# Substitutions in an antibody Fv modelled against UPF0235 protein KC929_02990

The target was UPF0235 protein KC929_02990 from Patescibacteria bacterium.

Target sequence (residues cited without a prefix): MENKIRIAVRVQPNARVNRVEKVGVVSYRVMTTASPEAGKANQAVIKLLAKHLGVAASLITLISGGNARDKVFQIQT

Starting Fv (heavy chain H: and light chain L:, each numbered sequentially): VH: EVQLAESGGGLVQPGGSLRLSCAASGFTLSNYNMHWVRQVTGNGLEWVSTIDVDGETYYSDSVKGRFTVSRENAKNALFLQINGLRAGDTAVYYCARFIIIVSSSILLWGRGTLVTVSS VL: DIQMTQSPSSLSASLGDRVTITCRASQTIGDYLNWYQQKPGKAPKLLIYGASNLQIGVPSRFSGSGSGTDFTLTISSLQPEDFATYYCQQINSSTPITFGQGTRLEIK

Predicted complex (target, then binder):
Amino acid sequence: MENKIRIAVRVQPNARVNRVEKVGVVSYRVMTTASPEAGKANQAVIKLLAKHLGVAASLITLISGGNARDKVFQIQT
Amino acid sequence: EVQLAESGGGLVQPGGSLRLSCAASGFTLSNYNMHWVRQVTGNGLEWVSTIDVDGETYYSDSVKGRFTVSRENAKNALFLQINGLRAGDTAVYYCARFIIIVSSSILLWGRGTLVTVSS
Amino acid sequence: DIQMTQSPSSLSASLGDRVTITCRASQTIGDYLNWYQQKPGKAPKLLIYGASNLQIGVPSRFSGSGSGTDFTLTISSLQPEDFATYYCQQINSSTPITFGQGTRLEIK
Repeated sequence: MENKIRIAVRVQPNARVNRVEKVGVVSYRVMTTASPEAGKANQAVIKLLAKHLGVAASLITLISGGNARDKVFQIQT
Repeated sequence: EVQLAESGGGLVQPGGSLRLSCAASGFTLSNYNMHWVRQVTGNGLEWVSTIDVDGETYYSDSVKGRFTVSRENAKNALFLQINGLRAGDTAVYYCARFIIIVSSSILLWGRGTLVTVSS
Repeated sequence: DIQMTQSPSSLSASLGDRVTITCRASQTIGDYLNWYQQKPGKAPKLLIYGASNLQIGVPSRFSGSGSGTDFTLTISSLQPEDFATYYCQQINSSTPITFGQGTRLEIK
């Protein structure tokens, strides 16, 4: 059985800390020290989410919001 | 169908060793943090060990230096080498996958394997 | 380490009663709190995840509430099959993951 879960993520790049914060049932706020350059911030967010959730980063993909602070990720479980 | 199945428990003398195995089916074990949890008869649940997705290992103070958690990705299996066994290690040992995700269908326990340490 | 304290350690209740079990964390864990039911000889069964979300297949008489440090599991109308031991589990920190000591529920 393949489960796919979508989560909404508000990203704060160039933060002083790396932090993941659950703000709702399917909503997170992620602070990253990575620059706002989309490729770097997105990769950093995926790594932080992976560690927070206890899953491999390869199970997390960006669905929308590549250059925006409001992003949607899909987690394959 | 995702499942975890433990094996390798048994009767052992104090100071002895066992190798516990946990076979995962229906998912790739190396994609998740994996845990060992034990339950002494009449007592609550106690975390024993974790191996995370990066391969880092963590142990409770009661087992450090005696227990070693590992996985074999080719076999899709988790292992716990348990050495220097004491009476207090007598317990049912579970392997488990615990994940912080909205869908709870990914919280998974094995059926347990009994380890009995008696002189 | 985050210590989880359950109250009470055991209780007896009659069929149809409302039963409340509490769990207190030694530091804030947000809503990263699960409740389990365990019957003798069986692995723990998930009832509630994320403090208040009912697991699929669990009867609606079970509910959870709380956030931060204080959490409650409620059974609104006790049934015979609810005889079991109940555990809370925090997963805010995975090393170590910690459990409450358990609450044994006996039905009169």

All structures and changes in binding reported here were computed, not measured.

## H:N33S + L:D31Y

In the starting design, H:Asn33 of CDR-H1 lay against Gly54 of the target and formed a backbone hydrogen bond with it, while L:Asp31 of CDR-L1 formed a salt bridge with Lys22. With H:N33S + L:D31Y, the binder was predicted to bind worse, and neither substitution was kept.

H:Ser33 preserved the Gly54 contacts, but L:Tyr31 found no steady partner and L:Tyr32 lost its hold on His52. The weakened light-chain contacts probably outweighed a new salt bridge between H:Glu56 and Lys51.

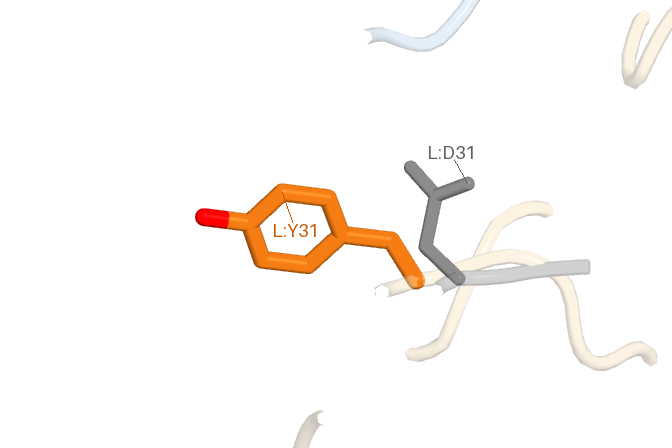
L:D31Y, with the old binder overlaid on the new pose and the old side chain gray and the new orange; target residues, blue in the close-ups, were too distant to draw here. In every panel, a dashed line is a polar contact in that particular model; the text counts only contacts that most of the models share.

## H:I100R

H:Ile100 of CDR-H3 rested against the helical residue Leu53 and shared a backbone hydrogen bond with it. Against the target, the H:I100R variant performed better in the model than the parent sequence, and it became the new parent.

H:Arg100 kept both interactions, added contact and a backbone-directed hydrogen bond at His52, and hydrogen-bonded through its own backbone to Tyr28. Arginine's long stem and polar tip probably suited a site offering both nonpolar surface and hydrogen-bond acceptors.

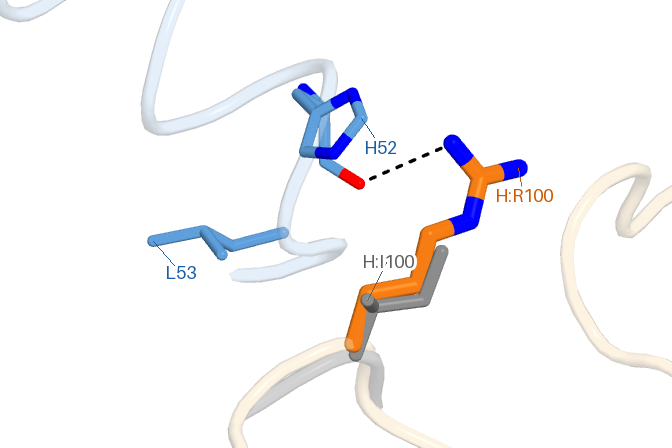
H:I100R with His52 and Leu53 of the target.

## H:N33R + H:I106R

H:Asn33 still contacted Gly54, and H:Ile106 of CDR-H3 touched the target's terminal Thr77. In silico, the affinity of the H:N33R + H:I106R variant improved over the parent sequence, and both substitutions were carried forward.

H:Arg33 retained the Gly54 contacts and added a hydrogen bond to the Lys51 backbone, despite approaching that residue's positive charge. H:Arg106 contacted Ile5 and Thr77 and hydrogen-bonded to the latter. Either arginine's added reach could have explained the gain.

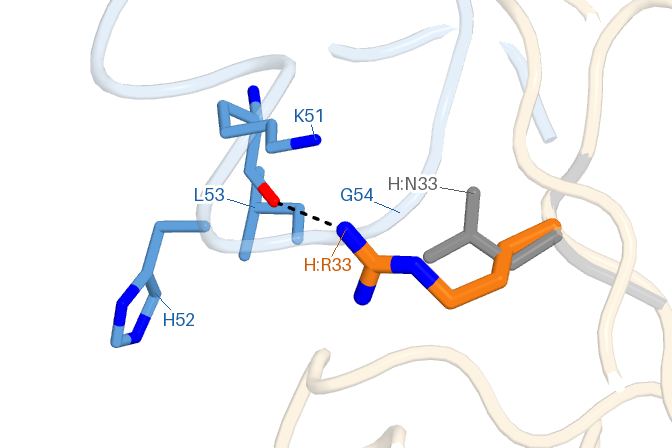
H:N33R with target residues Lys51, His52, Leu53 and Gly54.

## H:N31K + H:I101L

H:Asn31 of CDR-H1 touched Ala56 and Leu59 and formed a backbone hydrogen bond with Ala56. H:Ile101 of CDR-H3 sat against the hydrophobic group of Ile5, Leu53 and Ile75. With H:N31K + H:I101L, predicted binding was stronger, and this design became the parent sequence.

Both new residues kept their predecessors' partners. Elsewhere, H:Tyr32 and H:Arg97 gained hydrogen bonds to the backbones of Gln76 and Thr77, respectively, and the charge opposition between H:Arg33 and Lys51 eased. H:Arg106 gained contact with Asn3 but lost its Thr77 hydrogen bond, and H:Arg100 lost its bond to the His52 backbone. A subtle reseating of the loops may have helped, but neither substitution could be credited alone.

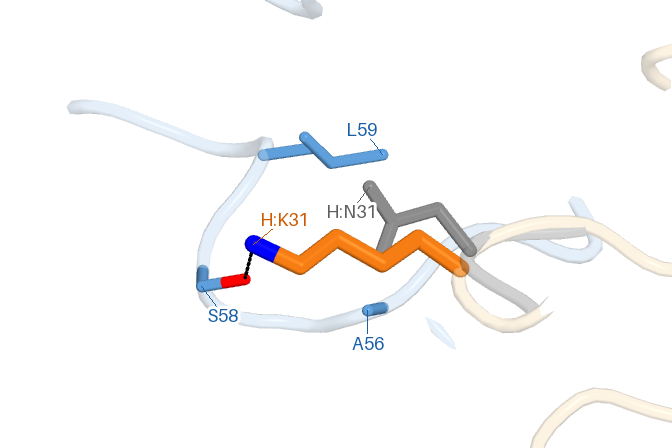
H:N31K with Ala56, Ser58 and Leu59 of the target.

## H:S105I + L:Y32P

H:Ser105 of CDR-H3 only grazed Met1, whereas L:Tyr32 of CDR-L1 lay against Lys22 and hydrogen-bonded to His52. The modelled H:S105I + L:Y32P variant performed worse than the parent sequence and was discarded.

H:Ile105 merely brushed Glu2. L:Pro32 kept only marginal contact with Lys22, and the heavy-chain hydrogen bonds to Gln76 and Thr77 disappeared. Losing the tyrosine ring and hydroxyl was the likelier cause, since proline could replace neither.

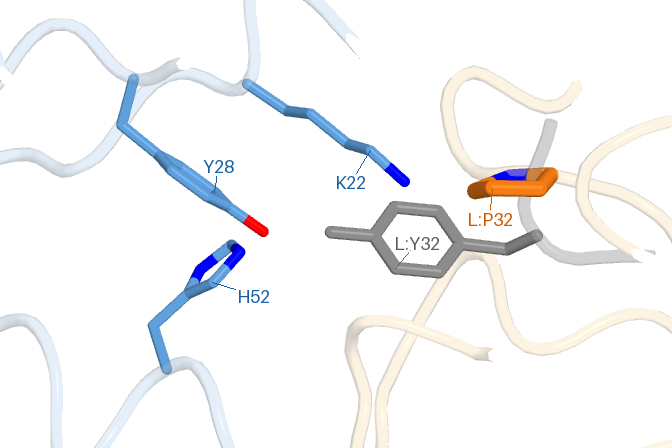
L:Y32P with target residues Lys22, Tyr28 and His52.

## H:Y32L + H:R100K

H:Tyr32 of CDR-H1 contacted Val55 and Leu59 and hydrogen-bonded to the Gln76 backbone. H:Arg100 hydrogen-bonded to His52 and engaged Leu53. The computed affinity of H:Y32L + H:R100K declined relative to the parent sequence, which was retained.

H:Leu32 reached only Val55. H:Lys100 touched His52 and Leu53 and kept the backbone bond to Leu53, but made no hydrogen bond to His52. Both positions had lost a polar interaction, so either could have contributed.

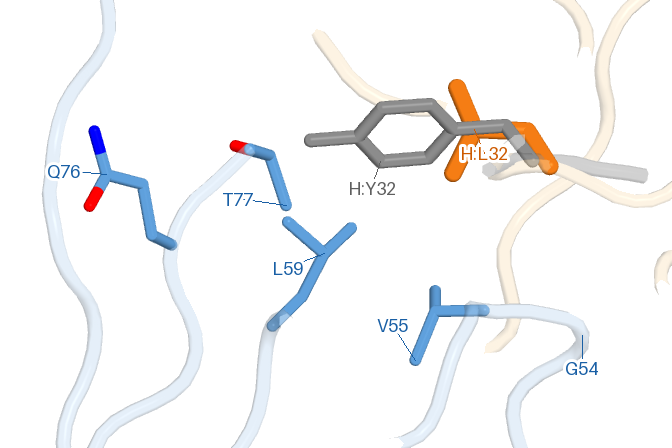
H:Y32L with target residues Gly54, Val55, Leu59, Gln76 and Thr77.

## H:Y32L

This design changed only H:Tyr32, which spanned Val55, Leu59 and the Gln76 backbone. With H:Y32L alone, the binder was predicted to bind worse, so tyrosine stayed.

Leucine again touched only Val55, and H:Arg97 lost its bond to Thr77. The smaller, nonpolar side chain apparently could not bridge the site. This substitution was thus unfavorable by itself, leaving the effect of H:R100K unresolved.

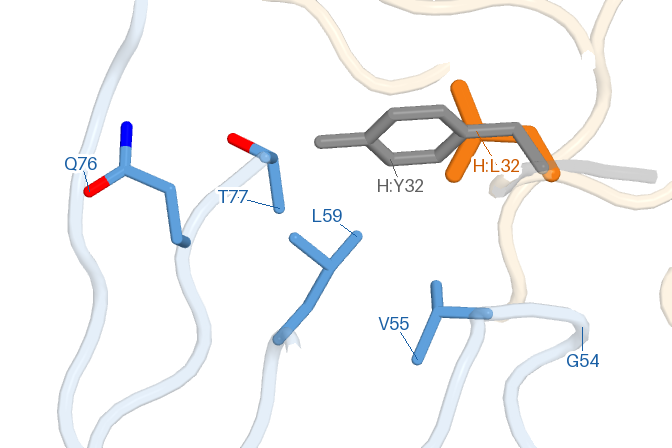
H:Y32L alone, with Gly54, Val55, Leu59, Gln76 and Thr77 of the target.

## H:S104F

H:Ser104 of CDR-H3 made only glancing contact with Ile5 and Thr77. In the predictions, the H:S104F variant performed worse than the parent sequence and was not kept.

H:Phe104 settled against Ile5, but H:Arg97 lost Thr77, H:Val102 lost Val25 and H:Arg106 lost Asn3. The bulky ring may have displaced the rest of the loop, costing more than it added.

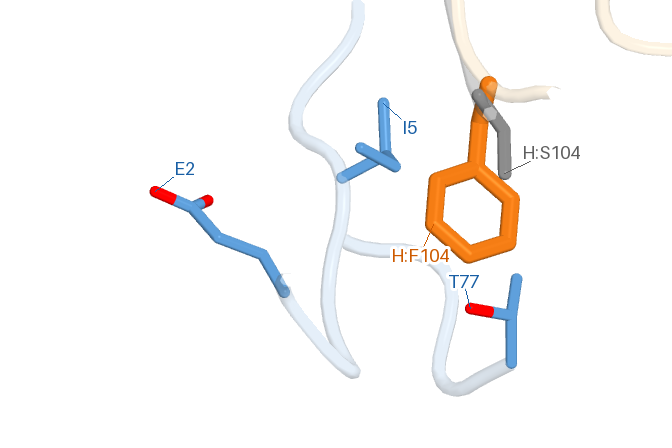
H:S104F with target residues Glu2, Ile5 and Thr77.

## H:R100V + H:L101I

H:Arg100 engaged His52 and Leu53, while H:Leu101 contacted Ile5, Leu53 and Ile75. In silico, affinity fell with H:R100V + H:L101I, and the parent sequence was unchanged.

H:Val100 touched only Ile5, giving up even the backbone bond to Leu53, and H:Ile101 scarcely reached Ile5. CDR-H3 appeared to have slipped from its site. Because isoleucine at H:101 had fitted in earlier designs, valine at H:100, or the combination, was the likelier cause.

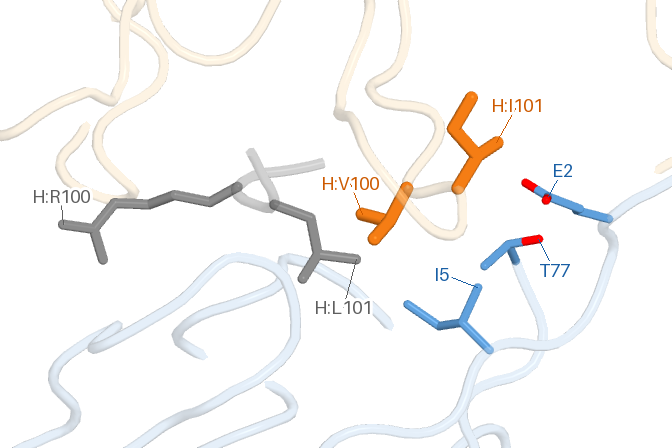
H:R100V + H:L101I with target residues Glu2, Ile5 and Thr77, the old binder overlaid on the new pose.

## H:K31I + H:R33N

H:Lys31 contacted Ala56 and Leu59, and H:Arg33 engaged Gly54 and the Lys51 backbone. With H:K31I + H:R33N, predicted binding was far worse than for the parent sequence, and the pair was rejected.

H:Ile31 kept the same partners, and H:Asn33 held Gly54 but not Lys51. H:Tyr32, H:Arg97 and H:Ile99 lost their interactions with Gln76 or Thr77, although H:Arg106 regained a Thr77 hydrogen bond. These losses probably contributed, but the contacts did not fully explain so large a decline.

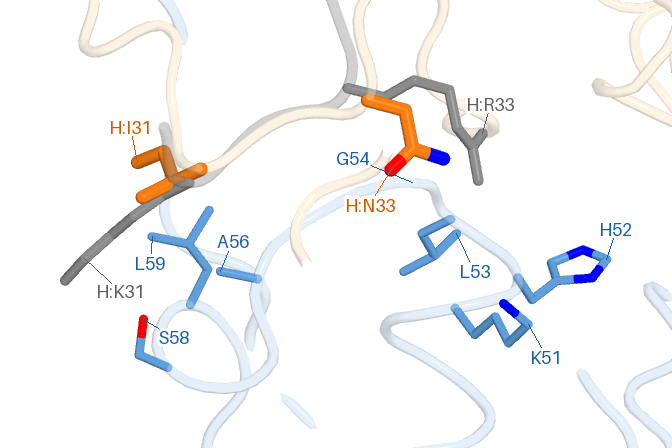
H:K31I + H:R33N with target residues Lys51 to Gly54, Ala56, Ser58 and Leu59.

## H:R33L

This design replaced only H:Arg33, which contacted Gly54 and hydrogen-bonded to the Lys51 backbone. Against the target, the modelled H:R33L variant performed worse than the parent sequence, so arginine was retained.

H:Leu33 preserved the Gly54 interactions but had no side-chain donor for Lys51. H:Leu101 also lost Ile5, and H:Arg106 lost Asn3. The result suggested that arginine's hydrogen bond was worth placing a positive charge near the target lysine.

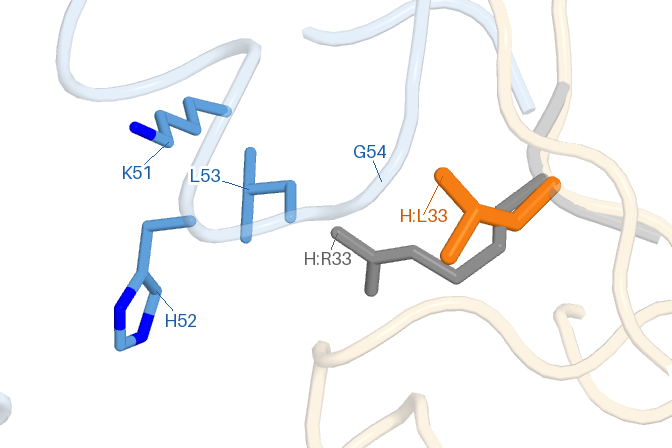
H:R33L with Lys51, His52, Leu53 and Gly54 of the target.

## H:Y32F + H:R100T

Besides their nonpolar contacts, H:Tyr32 bonded to the Gln76 backbone and H:Arg100 to His52 and the Leu53 backbone. The computed affinity of H:Y32F + H:R100T was lower than that of the parent sequence, and neither substitution was adopted.

H:Phe32 contacted Val55, Leu59 and Thr77 but, lacking the hydroxyl, made no bond to Gln76. H:Thr100 hydrogen-bonded to the His52 backbone but lost Leu53 entirely. Either loss could have accounted for the decline.

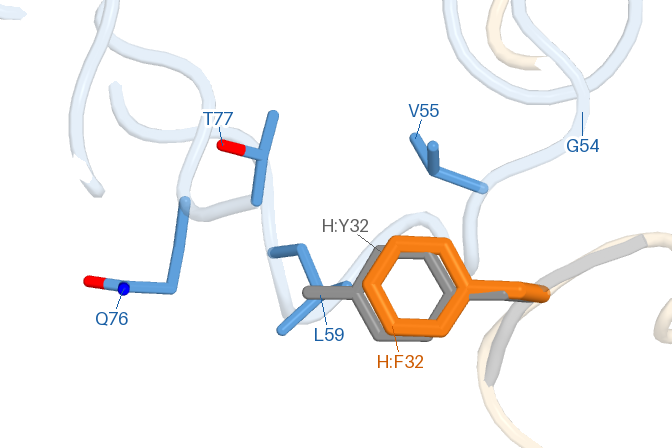
H:Y32F with target residues Gly54, Val55, Leu59, Gln76 and Thr77.

## H:R97K + H:L101F

H:Arg97 of CDR-H3 hydrogen-bonded to the Thr77 backbone, and H:Leu101 lay among Ile5, Leu53 and Ile75. With H:R97K + H:L101F, the binder was expected to bind worse, and the parent sequence stood.

H:Lys97 preserved the hydrogen bond, whereas H:Phe101 touched only Leu53, and H:Tyr32 lost its Gln76 bond. The rigid ring probably fitted the hydrophobic site less well than leucine, although its effect was not isolated.

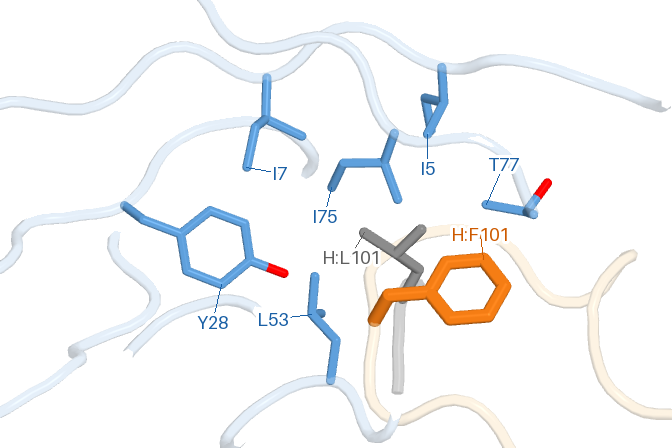
H:L101F with target residues Ile5, Ile7, Tyr28, Leu53, Ile75 and Thr77.

## H:K31N + H:R33N

This design restored the starting asparagines in place of H:Lys31, which touched Ala56 and Leu59, and H:Arg33, which engaged Lys51 and Gly54. The H:K31N + H:R33N variant performed worse in the model than the parent sequence and was dropped.

The contacts with Gly54, Ala56 and Leu59 persisted, but the hydrogen bonds to Lys51 and Gln76 were lost, again consistent with a benefit from H:Arg33. The decline was milder than with H:K31I + H:R33N, suggesting that H:31 tolerated asparagine better than isoleucine.

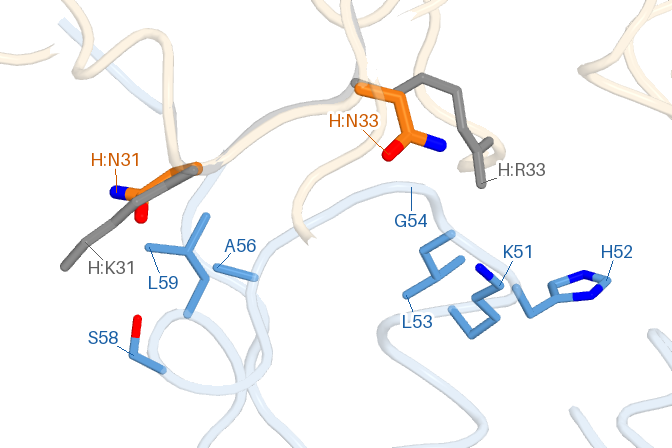
H:K31N + H:R33N with target residues Lys51 to Gly54, Ala56, Ser58 and Leu59.

## H:R100L + H:L101V

H:Arg100 bonded to His52 and Leu53, beside the contacts of H:Leu101 with Ile5, Leu53 and Ile75. In silico, the affinity of H:R100L + H:L101V declined relative to the parent sequence, which was kept.

H:Leu100 touched His52 and Leu53 and retained the Leu53 backbone bond, but lost the hydrogen bond to His52. H:Val101 no longer reached Ile75. The missing polar tip and the shorter hydrophobic side chain were both plausible causes.

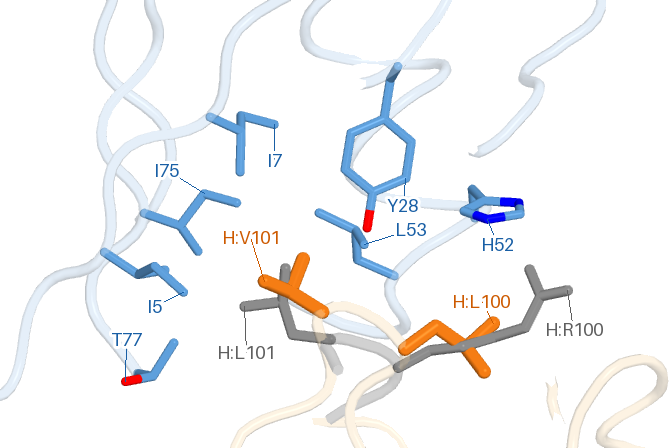
H:R100L + H:L101V with target residues Ile5, Ile7, Tyr28, His52, Leu53, Ile75 and Thr77.

## Final design and interface preferences

The best design overall carried H:N31K + H:N33R + H:I100R + H:I101L + H:I106R. It was predicted to bind far better than the starting design, with a confidently modelled interface.

Final sequence: VH: EVQLAESGGGLVQPGGSLRLSCAASGFTLSKYRMHWVRQVTGNGLEWVSTIDVDGETYYSDSVKGRFTVSRENAKNALFLQINGLRAGDTAVYYCARFIRLVSSSRLLWGRGTLVTVSS VL: DIQMTQSPSSLSASLGDRVTITCRASQTIGDYLNWYQQKPGKAPKLLIYGASNLQIGVPSRFSGSGSGTDFTLTISSLQPEDFATYYCQQINSSTPITFGQGTRLEIK

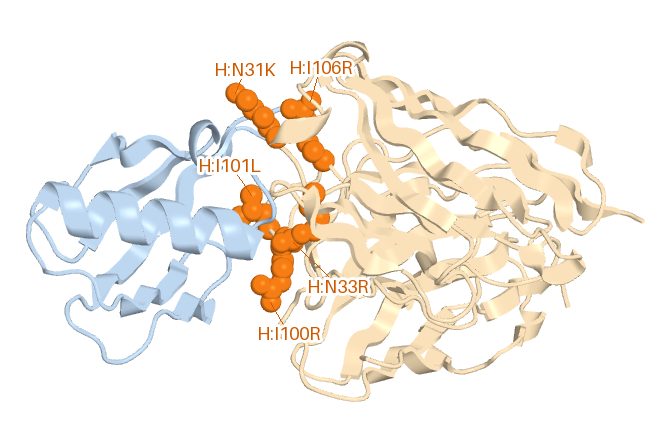
The final complex, with the target pale blue, the binder pale orange and the side chains that differ from the start shown as orange spheres.

The predictions favored a binder that followed the target's helix end and adjoining loop, from Lys51 to Ala56, through backbone hydrogen bonds from H:100, H:33 and H:31. Long hydrogen-bond donors suited the first two positions, where arginine reached His52 and the Lys51 backbone, respectively, and single-substitution comparisons supported both. Support for H:Lys31 and H:Arg106 came only from paired changes.

The Ile5, Leu53 and Ile75 patch appeared to suit a medium-sized aliphatic residue, such as leucine, at H:101. Tyrosine was favored at H:32, where it combined contact with Val55 and Leu59 with a bond to the Gln76 backbone, while a basic residue at H:97 could reach the Thr77 backbone. On the light chain, the models favored keeping acidic L:Asp31 opposite Lys22 and L:Tyr32 between Lys22 and His52.

The predictions argued against nonpolar replacements for H:Arg33, H:Arg100 or H:Tyr32, against a bulky ring at H:104 and, less directly, against phenylalanine or valine at H:101 and isoleucine at H:31.